# Editing a minibinder against a TNase-like domain-containing protein

The target is a TNase-like domain-containing protein from Phycisphaerae, and the sequence used here may be a single domain of it.

Target sequence: MSRAGVELLDLRVRVLGETEFNTIYRTHRSKAAATGLALGELISGSCELGQGATQRRIVCDRQSGRTHYGRMLGELFGSVQVEEESARASRYCCDEHTGVLLTPGADGAYFPVALASMAAKLVRELAMMRFNRYWGERIPELKPTAGYVQDARRWLGDAHADISAAEREAMVRLA

Its binding site combines two strand edges, which offer backbone hydrogen bonds, with helical surfaces rich in nonpolar side chains. The binder, 63 residues long, meets them with two strands, two helices and the loops between.

Starting binder sequence: MDEYFAISADGKAALGFRVDEDGEPVFDSDGDPRDYDELVREFQRLSEAERFRVLFDLLRRLR

Backbone model:
């Protein structure tokens, strides 16, 4: 792969914090609206790098249960042609130069998507380390969180007396 | 030159690639991403540490 004229162009990351997620959720009453906005920002940012590109392809996994992305892509690109919206794939031509493909299980089928998923995991690990450093400095006896749901509940219980109600709400996603 | 952006399954990260005409094909004849079944399976068999090492080696080339 590295000898084949393939060059890494960019790494982009979009992290929705709990406060930002909750603001979008209160506005739209939809978890899918919040996650869709993050996806749209990654797609839009990726297109900004492509000055002079002949063709551009954007590939991602489907957001759970969603097969229709035409409205979102139309808002991003000004126009969209739906080439497929089936159980197998959501496929679009968004301008003369950009194709977008969303498929279930993309990270198990396409190596570049598997790599992007590792990058996302790295970012999550770094965010968790920053979170634990911040609160560990403030509550020295507190056991750091491993980040998964059950441990997050344990962590919140252990920190209960040292975290205000407002701080707790800022950490907890409404959906 | 063609550009390829792969977005992570959780929708939080994107990796962008530039591919010239003489490079290894990343698209099939229909314009879809090439199916790297053997490569993906080999990658997924690696330990987490080894998968991060592959990622870090790739990212080093960004600079």
């Amino acid at each position: 792969m590295s000898r084949a004229g393939v060059e890494l162009l960019d790494l982009r990351v979009r992290v929705l914090g709990e406060t930002e997620f909750n603001t979008i959720y209160r506005t739209h009453r939809s978890k899918a609206a919040a996650t869709g906005l993050a996806l749209g920002e990654l797609i839009s940012g990726s297109c900004e790098l492509g000055q002079g590109a002949t063709q551009r392809r954007i590939v991602c996994d489907r957001q759970s249960g969603r097969t229709h992305y035409g409205r979102m892509l139309g808002e991003l690109f000004g126009s969209v042609q739906v080439e497929e919206e089936s159980a197998r794939a959501s496929r679009y031509c968004c301008d003369e130069h950009t194709g977008v493909l969303l498929t279930p299980g993309a990270d198990g089928a396409y190596f570049p998507v598997a790599l992007a998923s590792m990058a996302a995991k790295l970012v999550r690990e770094l965010a968790m380390m920053r979170f634990n450093r911040y609160w560990g400095e403030r509550i020295p006896e507190l056991k750091p969180t491993a980040g998964y749901v059950q441990d997050a509940r344990r962590w919140l219980g252990d920190a209960h007396a040292d975290i205000s109600a407002a701080e707790r709400e800022a950490m907890v996603r409404l959906a | 030159m063609d550009e390829y952006f792969a977005i992570s399954a959780d929708g939080k990260a994107a990796l962008g690639f530039r591919v010239d005409e003489d490079g290894e094909p990343v698209f099939d004849s229909d314009g879809d991403p090439r199916d790297y079944d053997e490569l993906v399976r080999e990658f997924q068999r690696l330990s987490e540490a080894e998968r991060f090492r592959v990622l870090f080696d790739l990212l080093r080339r960004l600079r």

All structures and binding effects described here come from computation, and none has been measured in a laboratory. Each design is made from the running best and compared with it.

## The strands and the loop between them

The first design carries D2H, in the binder's first strand, and ranks about level with the start. Asp2 only grazes target Thr54 and Gln55, whereas histidine rests against Gln55. The closer contact brings no evident advantage, and the starting design remains the running best.

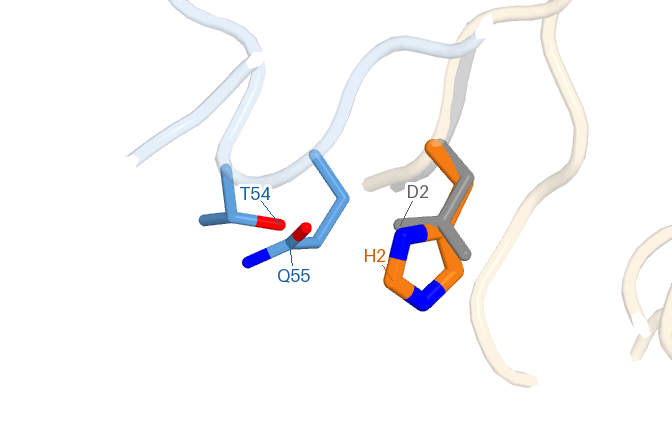
Close-up of D2H, with the old side chain in gray, the new one in orange, and target Thr54 and Gln55 in blue. Only one of the repeated predictions is pictured each time, with dashes for its possible hydrogen bonds; the discussion ignores those that don't recur across predictions.

With F5I, further along that strand, predicted binding is stronger. Isoleucine keeps the backbone hydrogen bonds to target Arg57 and Val59 and the contacts with Ser46, Arg56 and Ile58, while exchanging Leu49 for Cys47. A smaller, β-branched side chain favors strand geometry and may fit this space more comfortably than a ring. The design becomes the running best.

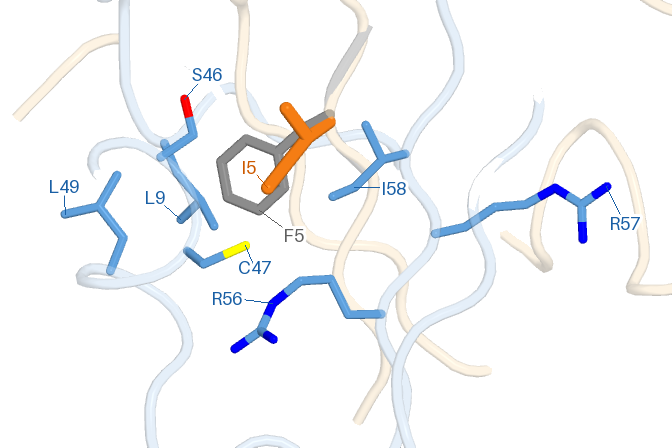
F5I among target Ser46, Cys47, Leu49, Arg56 and Ile58.

The next design pairs D10E, in the loop between the strands, with G16V, in the second strand, and ranks far higher. The longer Glu10 reaches target Thr35. Val16 retains glycine's backbone hydrogen bonds to target Leu9 and Asp10 and adds packing against both, as well as Ser46. Valine plausibly fills empty space and steadies the strand, but the two contributions cannot be separated. Both edits are carried forward.

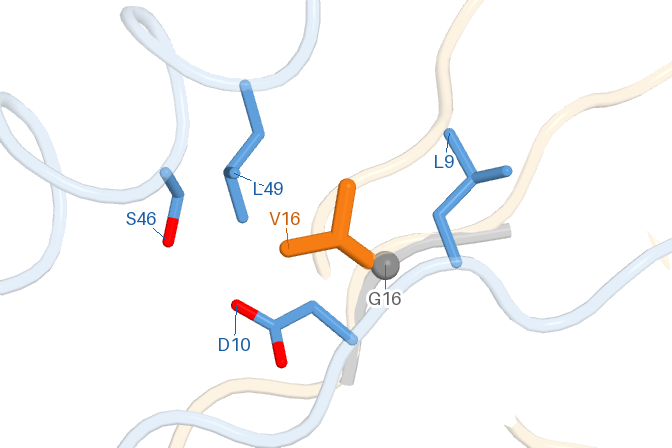
G16V beside target Leu9, Asp10, Ser46 and Leu49.

A13L, in the second strand, comes out far behind in the prediction. Ala13 sits against target Ala119 and Ala120. Leucine also reaches target Leu11, Val13 and Ala116, but binder Glu10 loses target Thr35 and binder Lys12 loses target Ala120. The space is probably too tight for leucine, so its added contacts come at the expense of its neighbors. Alanine stays.

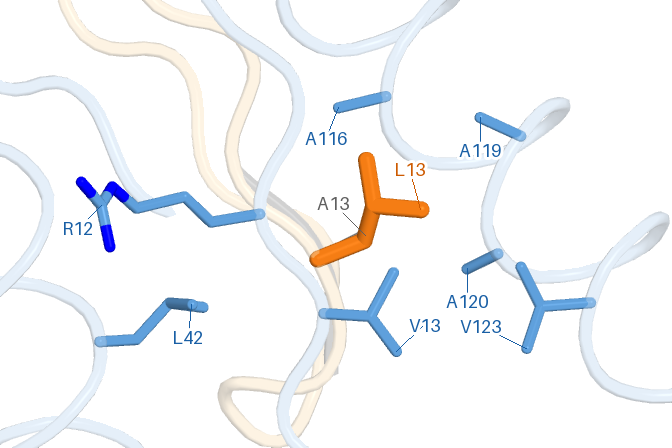
A13L with target Val13, Ala116, Ala119 and Ala120.

At the adjacent loop position, K12Y ranks lower. The backbone hydrogen bond to target Arg14 survives, and tyrosine trades target Ala120 for Thr35, Ala38, Leu39 and a hydrogen bond to Gln63. Meanwhile, binder Ala9 and Glu10 lose their contacts with Gln63 and Thr35, respectively. The ring may displace interactions the loop already makes, and the edit is dropped.

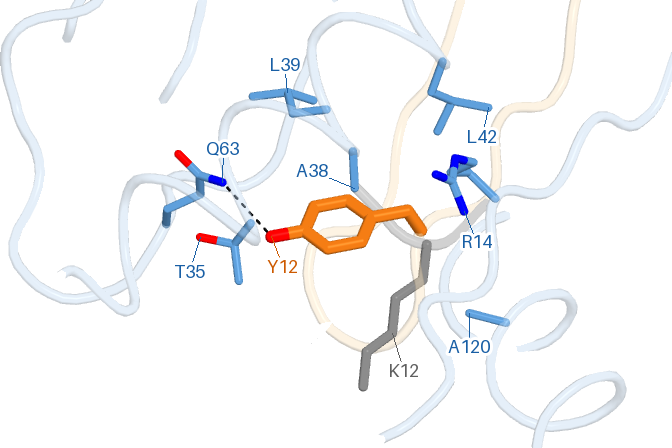
K12Y near target Arg14, Thr35, Ala38, Leu39 and Gln63.

## The helices and the surrounding interface

L39Y, in the binder's first helix, leaves predicted binding essentially unchanged. Leucine and tyrosine both lie against target Phe111, and the aromatic ring appears to offer no advantage there. The running best keeps leucine.

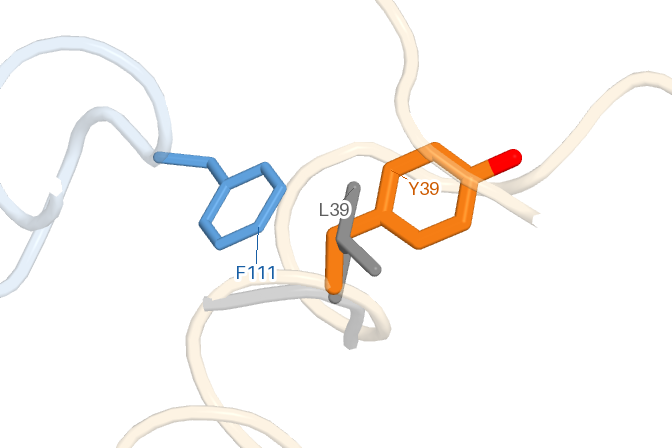
L39Y next to target Phe111.

Two loop edits, E10N and Y36V, are together expected to hurt binding. Asn10 gives up the contact with target Thr35, and Val36 no longer reaches target Phe111 and Pro112 as tyrosine does. Both shorter side chains lose their partners, so either could account for the decline. Neither is kept.

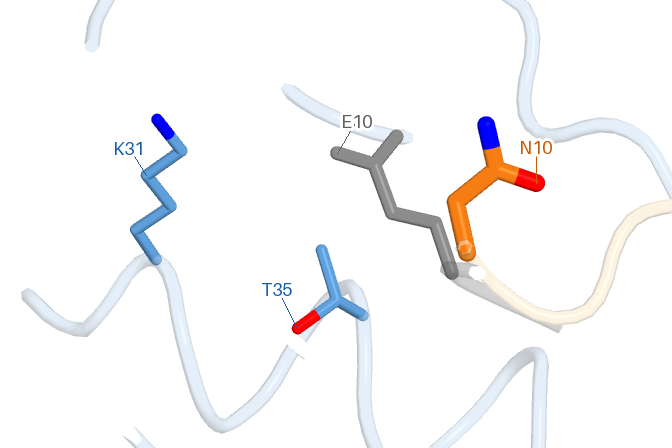
E10N with target Lys31 and Thr35.

Combining E24R, in the long loop after the strands, with F52R, in the second helix, gives weaker predicted binding. Position 24 has little contact with the target in either form. Phe52, however, covers target Met118, Lys121 and Leu122, and arginine replaces this packing with a salt bridge to target Glu125. Lost nonpolar contact is the likelier cause, although the edits are not tested separately. The pair is discarded.

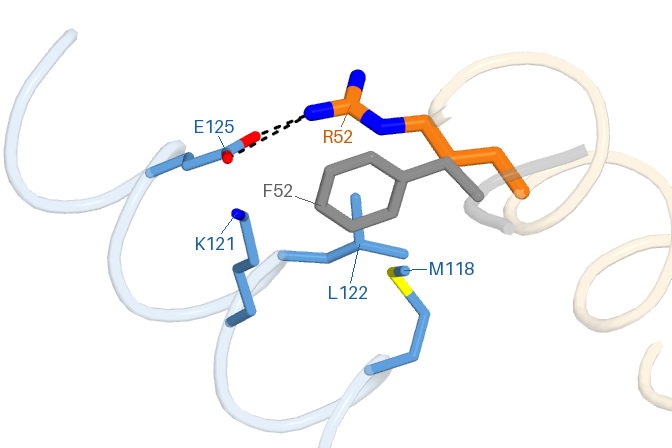
F52R alongside target Met118, Lys121, Leu122 and Glu125.

The design with L59Y, further along the second helix, ranks far lower. Leu59 nestles against target Leu11, while tyrosine only brushes it. Binder Val40, Gln44 and Glu48 also lose contacts, which suggests that the larger, rigid ring shifts the way both helices sit. Leucine is retained.

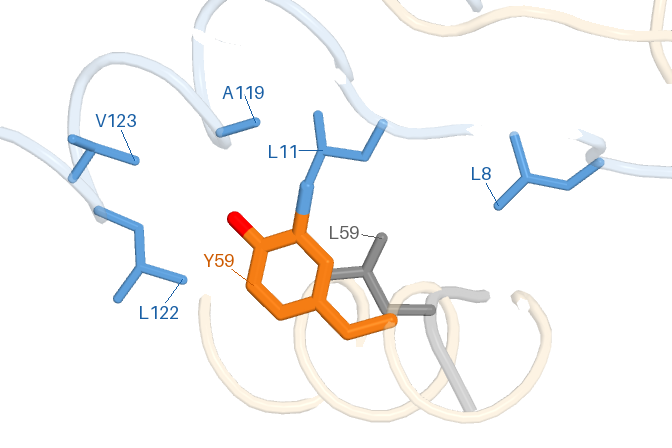
L59Y among target Leu8, Leu11, Ala119, Leu122 and Val123.

Predicted binding is weaker with F17M, in the second strand. Methionine touches the same target residues as phenylalanine, namely Val6, Leu8 and Pro112, so the contacts do not explain the result. A flat ring may fill this space better than a flexible chain. Phe17 stays.

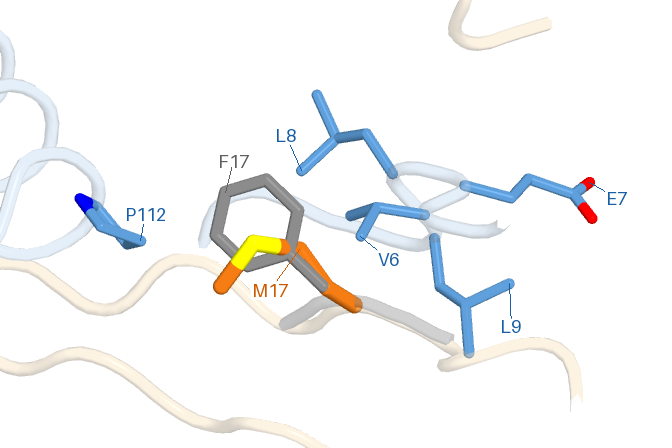
F17M with target Val6, Leu8 and Pro112.

A design with one edit in each helix, L39R and R61N, roughly ties with the running best. Arg39 still lies against target Phe111, though it also approaches the like charge of target Arg3. Asn61 loses only glancing contacts with target Met1 and Ser2. Together with L39Y, this suggests that binder position 39 accepts varied side chains able to reach Phe111. Neither edit is adopted.

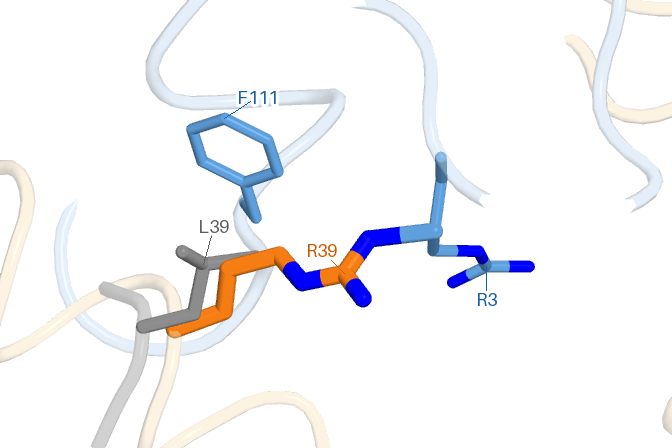
L39R beside target Arg3 and Phe111.

P25Y, in the long loop, and F43V, in the first helix, together fall far behind in the prediction. Position 25 makes no lasting contact before or after. Phe43 spans target Phe111, Ala114, Leu115 and Met118, whereas valine reaches only Phe111. Binder Leu39 and Phe52 also lose contacts with this patch. Uncovering it probably explains much of the decline, though removing proline could disturb the loop as well. The running best is unchanged.

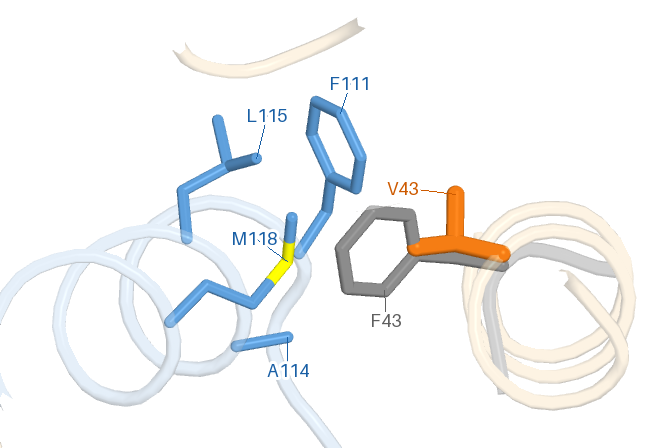
F43V with target Phe111, Ala114, Leu115 and Met118.

## The loops, the first strand and the second helix

D35P, in the long loop shortly before the first helix, comes out ahead in the prediction. Asp35 has no consistent partner, but Pro35 rests against target Tyr110, and its backbone forms a hydrogen bond with that of target Phe111. Proline has no amide hydrogen, so it takes part through its carbonyl oxygen. Its ring restricts the backbone and may hold the loop in a shape suited to this surface. This design becomes the running best.

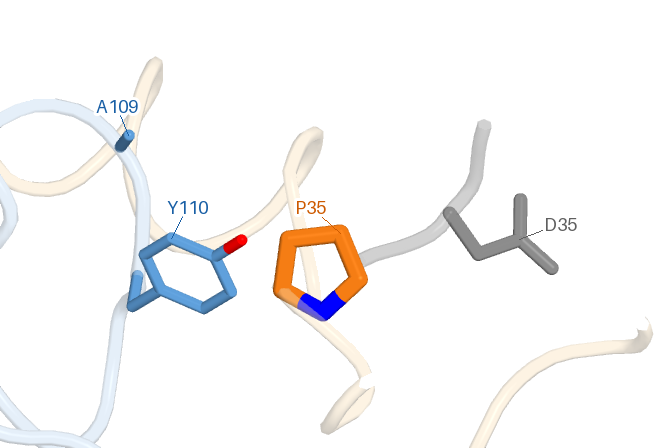
D35P near target Ala109 and Tyr110, with the old binder laid onto the new pose.

With I7N in the first strand and L55K in the second helix, the design ranks far lower. In the running best, Ile7 contacts target Leu39, Leu42, Ile43 and Cys60, while Leu55 meets target Met118 and Ala119. The edited binder cannot be placed reliably on the target, so its contacts are unknown. Burying an amide or a charge in these nonpolar patches is likely costly, but either edit or both could be responsible. Both are dropped.

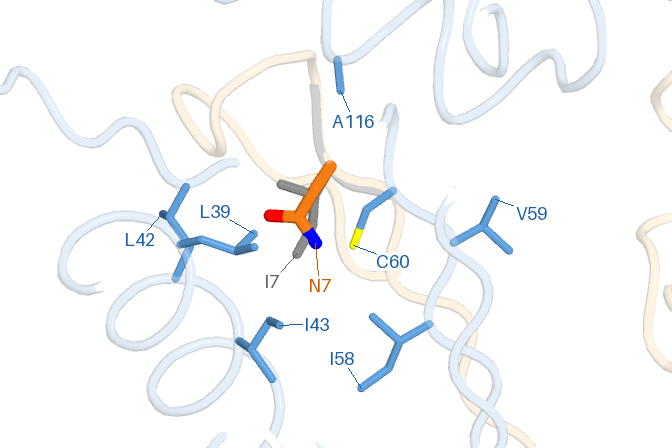
I7N with target Leu39, Leu42, Ile43 and Cys60.

I5E, in the first strand, is expected to hurt binding greatly. Glutamate preserves the backbone pairing and the contact with target Ile58, and it gains a hydrogen bond to target Ser46 and a salt bridge with Arg56, while losing Cys47. These polar interactions probably fail to repay the cost of stripping water from a carboxylate, in a place where both phenylalanine and isoleucine fare better. Ile5 stays.

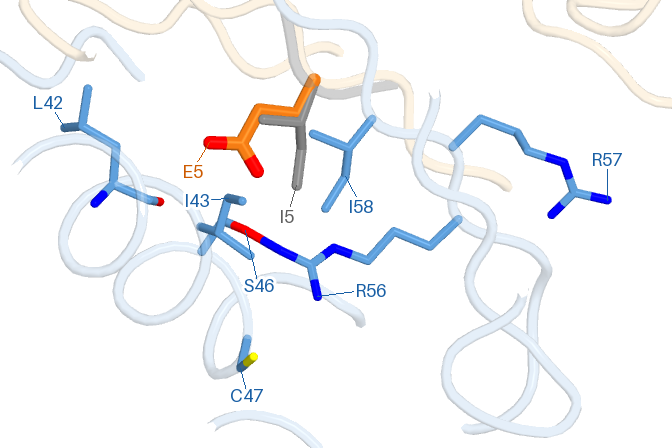
I5E among target Ser46, Cys47, Arg56 and Ile58.

Predicted binding is much weaker when the loop edit E10R accompanies L59E in the second helix. Arg10 leaves target Thr35 for a salt bridge with Asp107, and Glu59 loses hold of target Leu11. The loss at Leu11 echoes L59Y and fits a preference for leucine there, although the altered loop contacts may also contribute. The pair is set aside.

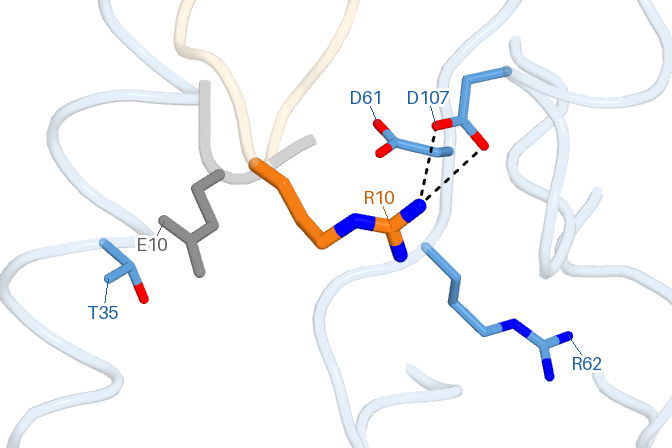
E10R with target Thr35, Asp61, Arg62 and Asp107.

Y4F, in the first strand, ranks far below the running best and is not kept. The edit removes only a hydroxyl group, and the ring still meets target Val59 and Pro112 while adding Arg57. Binder Val26 and Phe27 lose target Arg57 and Gln55, respectively, but other contacts appear, and these shifts do not clearly explain so large a decline. The hydroxyl may support the binder's own structure.

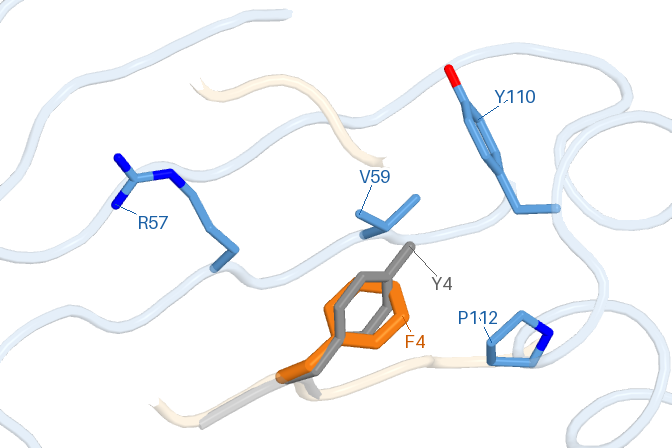
Y4F beside target Arg57, Val59, Tyr110 and Pro112.

## The interface as a whole

The best design overall carries F5I, D10E, G16V and D35P. It ranks far higher than the start, and its interface is predicted with confidence.

Final binder sequence: MDEYIAISAEGKAALVFRVDEDGEPVFDSDGDPRPYDELVREFQRLSEAERFRVLFDLLRRLR

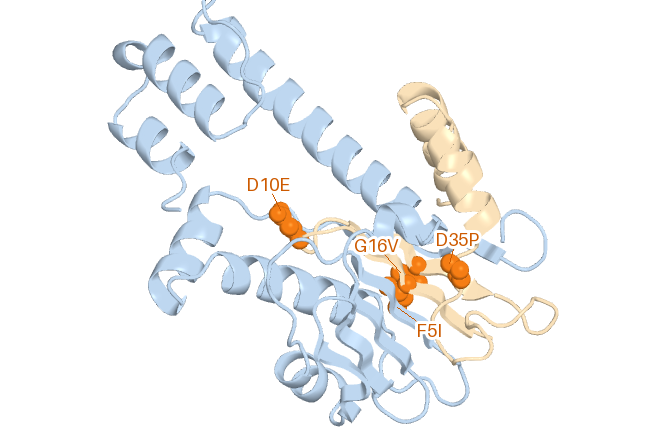
The whole final complex, with the target in pale blue, the binder in pale orange and the side chains that differ from the start as orange spheres.

The predictions favor a binder that pairs its backbone with both target strand edges, from Gln55 to Asp61 and from Glu7 to Arg14. Along the binder's strands, the favored pattern is β-branched, nonpolar side chains at positions 5, 7 and 16, though only position 5 is tested alone. Position 13 does better as a small alanine, position 17 as phenylalanine, and position 4 as tyrosine with its hydroxyl intact.

In the binder's helices, Phe43, Phe52 and Leu55 cover the largely nonpolar target face from Phe111 to Leu122, and Leu59 meets target Leu11. Binder positions 2 and 39 are more tolerant. In the loops, the predictions favor proline at 35 and lysine over tyrosine at 12, while support for Glu10 and Tyr36 comes only from paired edits.

The edits to avoid are those that add bulk at position 13 or 59, shrink the aromatic side chains, or put polar groups into the nonpolar patches. In these predictions, designs that gain a salt bridge while giving up nonpolar packing consistently come out behind.